Mutating a nanobody against a Dactylosporangium anti-sigma factor antagonist

The target is an anti-sigma factor antagonist from Dactylosporangium.

Target sequence: MTSGQQPIRSSVRERTWRNVVNDETVWELTVHRDGRSARLATVGDLDLDSAPKLLTEVAGQLEAGVRELVIDLAGLVFIDSSGLGTLVGCWRRAQQAGATLIVANPGPDVSMTLEITGLDQILPIRHEKQTA

Starting nanobody: QVQLVETGGGLVQPGGSLRLSCTASGFTVSRYAVNWVRQAPGKGLEWLSSIRGRRSIKTYADSVKGRFTISRDNAKNTLYLQMNSLQPDDTAVYFCARGNVLSRIPIARYWGQGTQVTVSS

Predicted starting complex, target first:
């Protein structure tokens, strides 16, 4: 019988995925997990290319027992209809799992898109203040 | 402060060409969606073309596809619109705008002042 128990400090909890073209990052997704909370930070584009990865990671975090999710849009500079649908889909999956999901820190361009489409009335948007 | 400044408008004969420039400040043009939009006299806004992101993804309205080319010079933080085969119904004020386009409707918070293009015999 082996109990080759390793310290399960693998709760280091940051993983990053990137699409890089010609040494330039097109989009990036960073997942930081802390217990039953997870933060998914998006950078660059949320479109047909990147949106499936966000959905996959949200679903995976919910299946792993996360119950408090934040999708952090502070680095997001572009979103299209695929991206908008994915935000709604992520939020609905969280609701179905009994988890909370917050959409945080949309910049001016993304905020205007959410306002014009009316999704700011549906998604729980939060602006987090960061004092320098 | 985000700022966009268009130049290069003017009077041109039908069939002629012009290149418009849009110099951006307060943001890096290669990181965002930036657009050309025009407004003909007495008409609403018409989206023409977009370039976005570091992959330089370009899109065009059907009305200008094949005649207009969007490009940018990242070192100069400047967006261009090359307009060929101009006709009188291309007469308009041309705007540069930073923001999204959904269903050919510009959703842009930041606009330049516009530059007049007049196509006339």
């Amino acid at each position: 019988m082996t109990s080759g128990q390793q310290p399960i400090r693998s709760s280091v909890r940051e993983r990053t995925w990137r699409n890089v073209v010609n040494d330039e990052t097109v989009w990036e997704l960073t997942v930081h997990r802390d217990g039953r909370s997870a933060r998914l930070a998006t950078v660059g584009d949320l479109d047909l290319d990147s949106a499936p990865k966000l959905l996959t990671e949200v679903a995976g975090q919910l299946e792993a027992g996360v119950r408090e999710l934040v999708i952090d849009l502070a680095g997001l500079v572009f979103i299209d209809s695929s991206g908008l649908g994915t935000l709604v889909g992520c939020w609905r999956r969280a609701q179905q799992a009994g988890a909370t999901l917050i959409v945080a820190n949309p910049g001016p361009d993304v905020s205007m898109t959410l306002e014009i489409t009316g999704l700011d009335q549906i998604l729980p948007i939060r602006h987090e203040k960061q004092t320098a | 402060q985000v700022q966009l400044v268009e130049t290069g408008g003017g009077l041109v004969q039908p069939g002629g060409s012009l290149r418009l420039s849009c110099t951006a400040s307060g943001f890096t043009v290669s990181r965002y969606a930036v657009n050309w939009v025009r407004q003909a006299p007495g008409k609403g806004l018409e989206w023409l073309s977009s370039i976005r992101g570091r992959r330089s993804i370009k899109t065009y309205a059907d009305s200008v596809k094949g005649r207009f080319t969007i490009s940018r010079d990242n070192a100069k933080n400047t967006l261009y619109l090359q307009m060929n085969s101009l006709q009188p119904d291309d007469t308009a004020v041309y705007f540069c705008a930073r923001g999204n386009v959904l269903s050919r409707i510009p959703i842009a918070r930041y606009w330049g002042q516009g530059t007049q293009v007049t196509v006339s015999s």

Every structure here is predicted, and every binding outcome is inferred from those models rather than measured.

Round 1 tries R54D + I105R on the starting nanobody, the first template (numbering is sequential along each chain, with no antibody scheme). R54 in CDR2 forms a salt bridge with target E24, while I105 in CDR3 has no consistent partner. The variant is predicted to bind the target worse, and both mutations are dropped. It cannot be placed reliably on the target. An aspartate near E24 could be repelled, but this pair does not separate the two mutations.

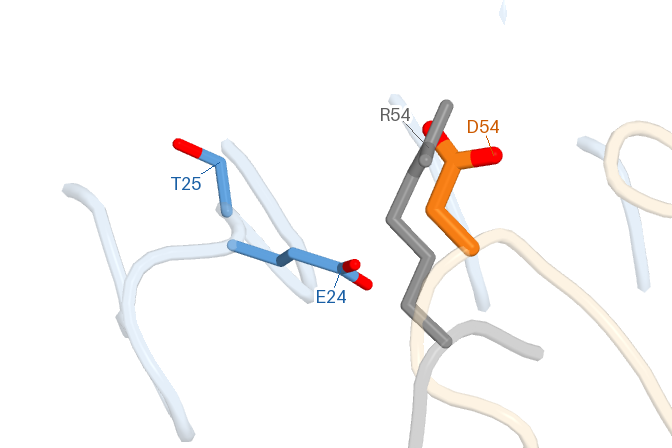
R54D near target E24 and T25, with the old side chain in gray, the new one in orange and target residues in blue. Each close-up shows one of several predicted models, with close polar atoms joined by dashes; the text follows the consensus of the predictions, so the two can differ.

Round 2 tries P106V, at a CDR3 proline that makes no lasting contact with the target. When it is introduced into the template, predicted binding improves, so P106V is carried forward. The valine finds no regular partner either, so contacts do not explain the gain. Removing proline's backbone constraint may let the loop settle more favorably.

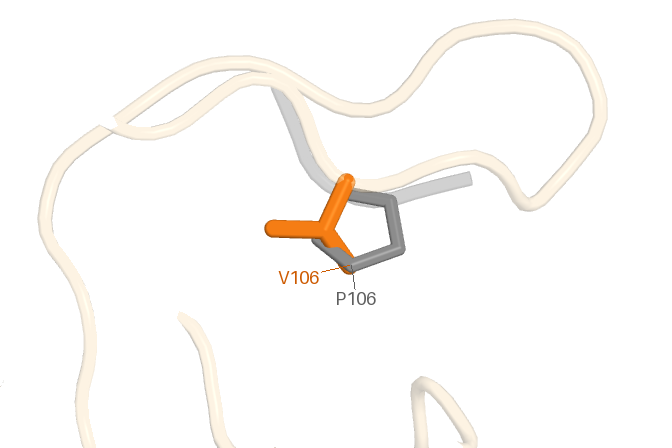
P106V, with no target residue near enough to be drawn.

Round 3 tries L102G, at a CDR3 leucine that rests against target D80 and L84. This form is expected to grip the target far less tightly, and the leucine stays. No dependable binding pose emerges. Glycine removes the whole side chain and loosens the backbone, which probably costs the loop a hydrophobic anchor.

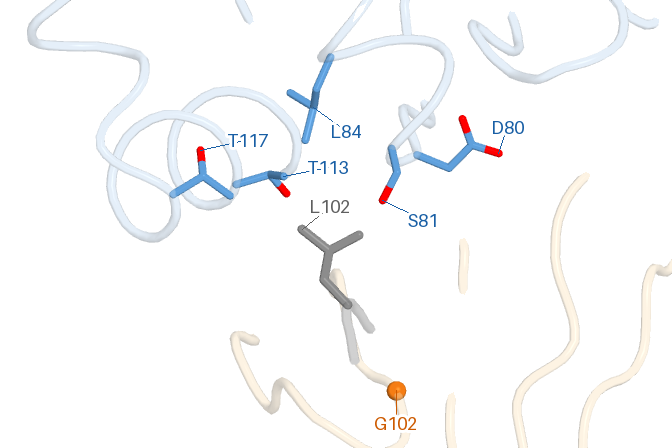
L102G laid onto the template's pose, with target D80, S81, L84, T113 and T117.

Round 4 tries I105R alone, where the isoleucine still has no consistent contact. Set against the template, the variant is predicted to be a roughly equivalent binder and is not adopted. The arginine only grazes target I116, so the position looks peripheral. That points to R54D as the likelier problem in round 1, although the template has changed since.

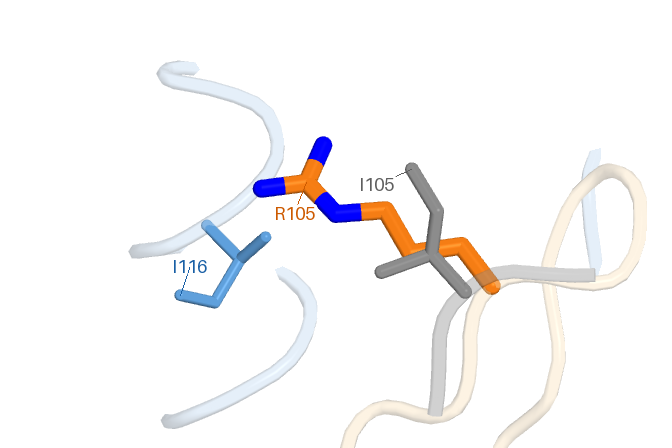
I105R beside target I116.

Round 5 tries R52F + R109M. R52 in CDR2 forms salt bridges with target D45 and D47 and lies against F78, while R109 in CDR3 brushes target P108 and M112. In the model, the pair appears to impair binding severely, and it is discarded. F52 keeps the F78 contact and M109 packs against P108 and M112, but the salt bridges are gone. Taking the positive charge away from that acidic loop is the likeliest cause, though R52F is not tested alone.

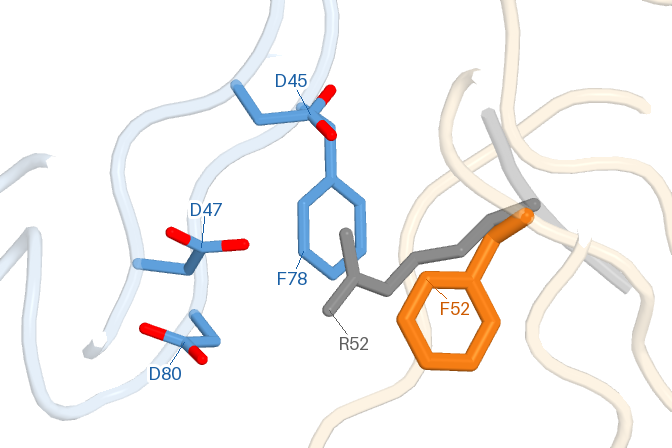
R52F among target D45, D47, F78 and D80.

Round 6 tries R54Y + Y110R. R54 pairs with target E24, and Y110 in CDR3 lightly touches target P108 and D109. The variant is predicted to bind far worse, so the template stands. Y54 lies against target E24 and T25 without the charge pairing, and R110 has no stable contact. Elsewhere, binder N100 gains a hydrogen bond to the backbone of target D109, and binder L102 and R109 settle against target T113 and M112, respectively. These additions evidently do not compensate, and either mutation could be responsible.

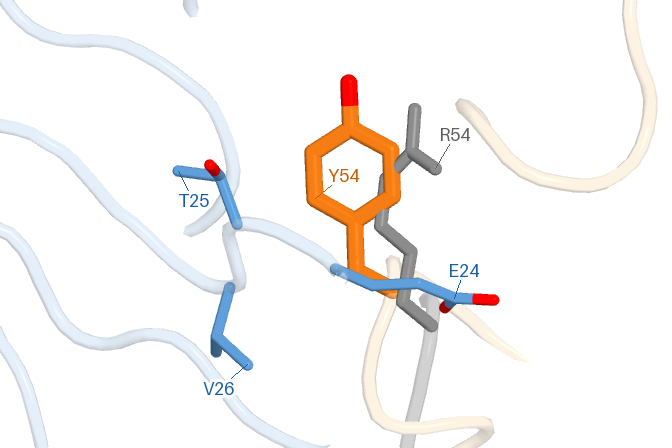
R54Y beside target E24, T25 and V26.

Round 7 tries I107F + R109M. I107 in CDR3 sits on a target helix at M112, T113 and I116, and R109 skims target P108 and M112. With both mutations in the template, computed binding declines, and neither is kept. F107 retains T113 and I116 but loses M112, while M109 packs against P108 and M112 and binder L102 picks up T113. A flat ring may fit this helix less well than a branched side chain, but the methionine could also contribute.

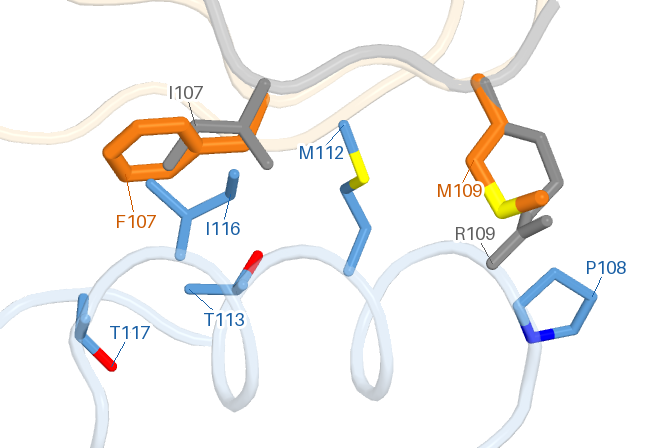
I107F + R109M with target P108, M112, T113, I116 and T117.

Round 8 tries A33P + S56G. A33 in CDR1 touches target F78, and S56 in CDR2 has no regular partner. This form is predicted to grip the target more tightly and becomes the template, with P106V retained. P33 still meets F78, and G56 has no lasting contact. Binder L102 gains target T113, while binder R55 loses its salt bridge to target D47. Proline may stiffen CDR1 against the aromatic ring, and glycine may ease the CDR2 turn, but the credit cannot be divided.

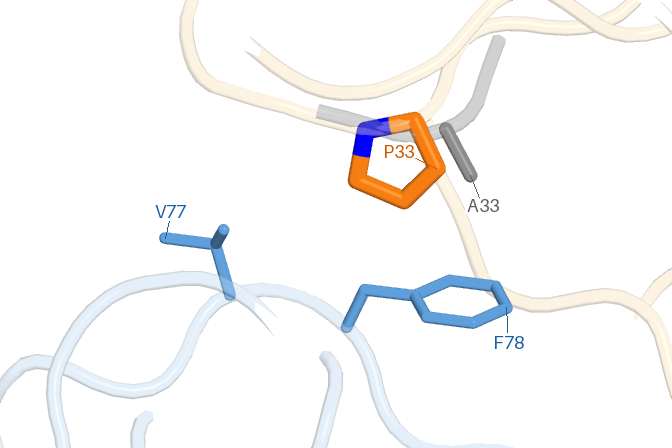
A33P beside target V77 and F78.

Round 9 tries N100L. This CDR3 asparagine lies against target F78 and hydrogen bonds to T113 and the backbone of I79. Compared with the template, the variant is a weaker predicted binder and is set aside. Leucine touches target F78, I79 and D109, but its side chain cannot form hydrogen bonds. Binder R54 also loses its salt bridge to target E24, and binder L102 its contact with T113. The site seems to need polar partners that hydrophobic packing cannot replace.

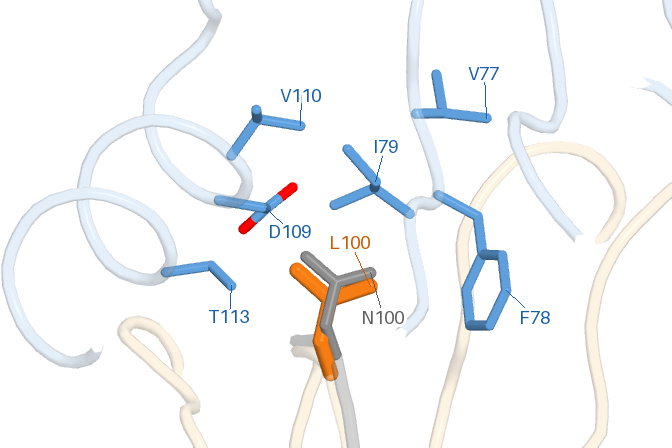
N100L among target V77, F78, I79, D109, V110 and T113.

Round 10 tries L102Y, where the leucine now contacts target D80, L84 and T113. The mutation appears to impair modelled binding greatly, so the template is unchanged. Tyrosine keeps L84 but trades D80 and T113 for target S81 and T117. Taken with the glycine result, this suggests a site sized for leucine, which a longer ring with a polar tip fits poorly.

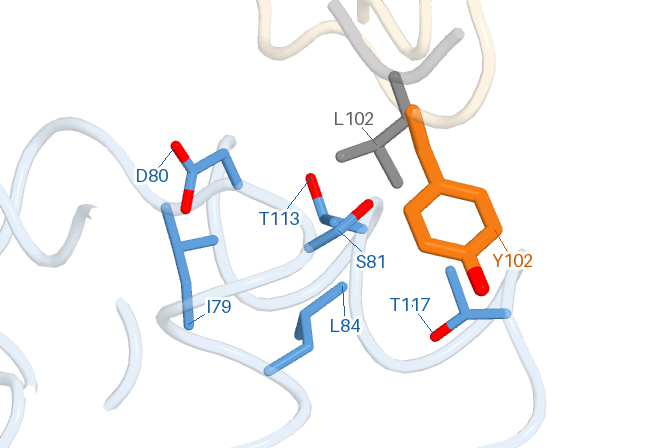
L102Y among target I79, D80, S81, L84, T113 and T117.

Round 11 tries N100K + Y110R. N100 has its hydrogen bonds to target I79 and T113 alongside F78, and Y110 just reaches target P108 and D109. The variant is predicted to bind much worse and is dropped. Its pose is too uncertain to read contacts from. Lysine is probably a poor substitute for a short amide that both donates and accepts hydrogen bonds. However, Y110R is also part of the large loss in round 6, so it remains a suspect.

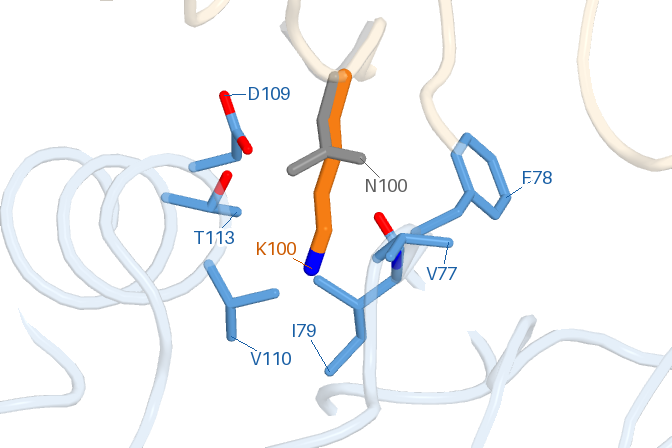
N100K laid onto the template's pose, with target V77, F78, I79, D109, V110 and T113.

Round 12 tries R109Y, at the arginine that makes glancing contact with target P108 and M112. When it enters the template, predicted binding declines, and the arginine stays. Tyrosine packs more fully against both residues, as methionine does in earlier rounds, so the contacts do not explain the loss. The positive charge may be useful near target D109.

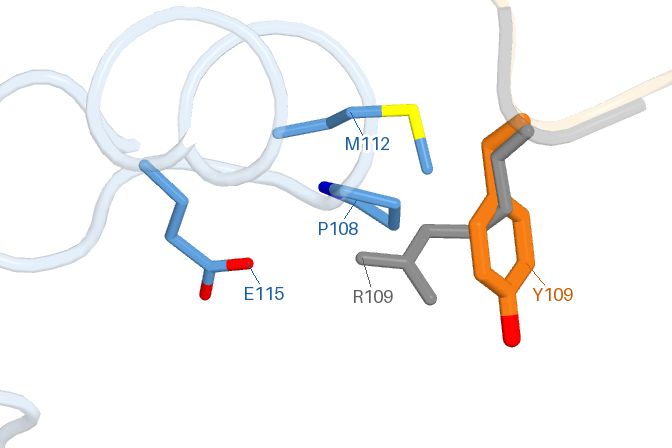
R109Y beside target P108, M112 and E115.

Round 13 tries R31T + R98S. R31 in CDR1 grazes target V77, and R98 at the base of CDR3 forms a salt bridge with target D109. This form is expected to grip far less tightly and is not kept. T31 grazes V77 much as before, but S98 no longer holds on to the target. Binder R109 takes up a salt bridge with D109 instead. The loss of R98 is the more plausible cause, although R31T is not ruled out.

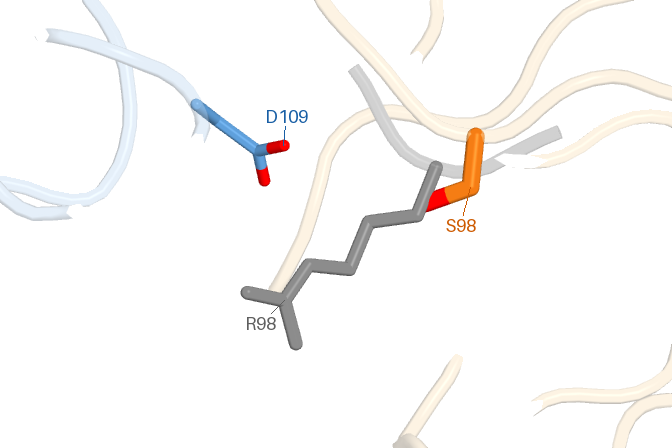
R98S near target D109.

Round 14 tries R55S, at a CDR2 arginine lying across target V21 and V26. Set against the template, the variant is a stronger predicted binder and replaces it. S55 keeps the V26 contact, and binder P33 gains target V77. Binder R54 shifts from target E24 to V26, giving up its salt bridge, which therefore looks dispensable here. R55 has been without its acidic partner since round 8, and a small neutral residue may sit more comfortably on this nonpolar surface.

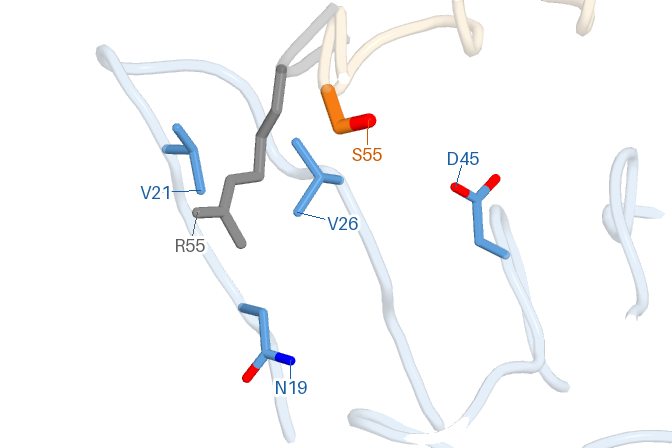
R55S with target N19, V21, V26 and D45.

Round 15 tries R98Y, at the arginine paired with target D109. By prediction, it appears to impair binding heavily, and the template stands. Tyrosine touches D109 and hydrogen bonds to it, binder R109 again forms a salt bridge there, and binder P33 loses target V77. This single mutation suggests that D109 needs a positive charge from position 98 in particular, since neither a neutral hydrogen bond nor another arginine makes up for it.

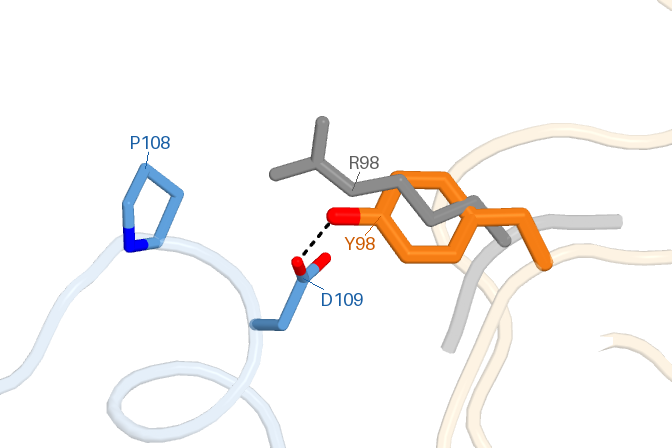
R98Y beside target P108 and D109.

The best design overall is the round 14 template, carrying A33P + R55S + S56G + P106V. It is predicted to bind far better than the starting nanobody, with a confidently modelled interface.

Final nanobody: QVQLVETGGGLVQPGGSLRLSCTASGFTVSRYPVNWVRQAPGKGLEWLSSIRGRSGIKTYADSVKGRFTISRDNAKNTLYLQMNSLQPDDTAVYFCARGNVLSRIVIARYWGQGTQVTVSS

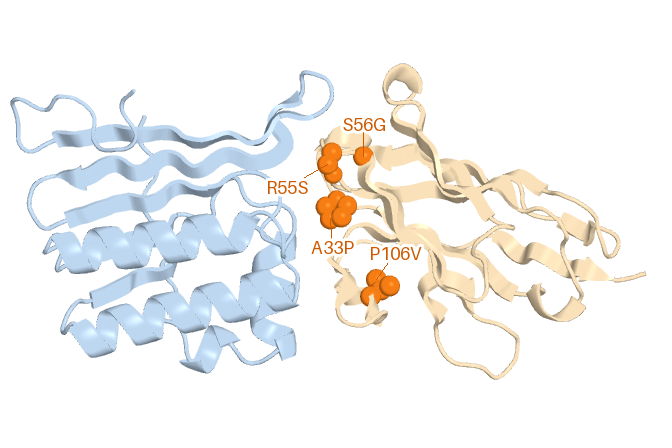
The final complex, with the target in pale blue, the binder in pale orange and the side chains that differ from the start as orange spheres.

For this target, the predictions favor a binder with arginine at 52, facing target D45 and D47, and at 98, facing target D109. Around target V77 and F78 they favor close packing from binder Y32, P33 and R52, together with a compact amide at 100 that hydrogen bonds to target T113 and the backbone of I79 and D109. The helical surface around target L84, M112, T113 and I116 appears to suit branched aliphatic side chains: leucine at binder position 102 and, less certainly, isoleucine at 107. They also favor a small residue at binder position 55, valine over proline at 106, and P33 together with G56, perhaps because of how the loops sit.

The predictions argue against replacing either anchoring arginine, removing or enlarging the side chain at 102, or putting leucine at 100 or tyrosine at 109. Aspartate or tyrosine at 54 and arginine at 110 are also suspect, though they are tested only in pairs. Added contact alone is a poor guide, since several variants gain packing and are still predicted to bind worse.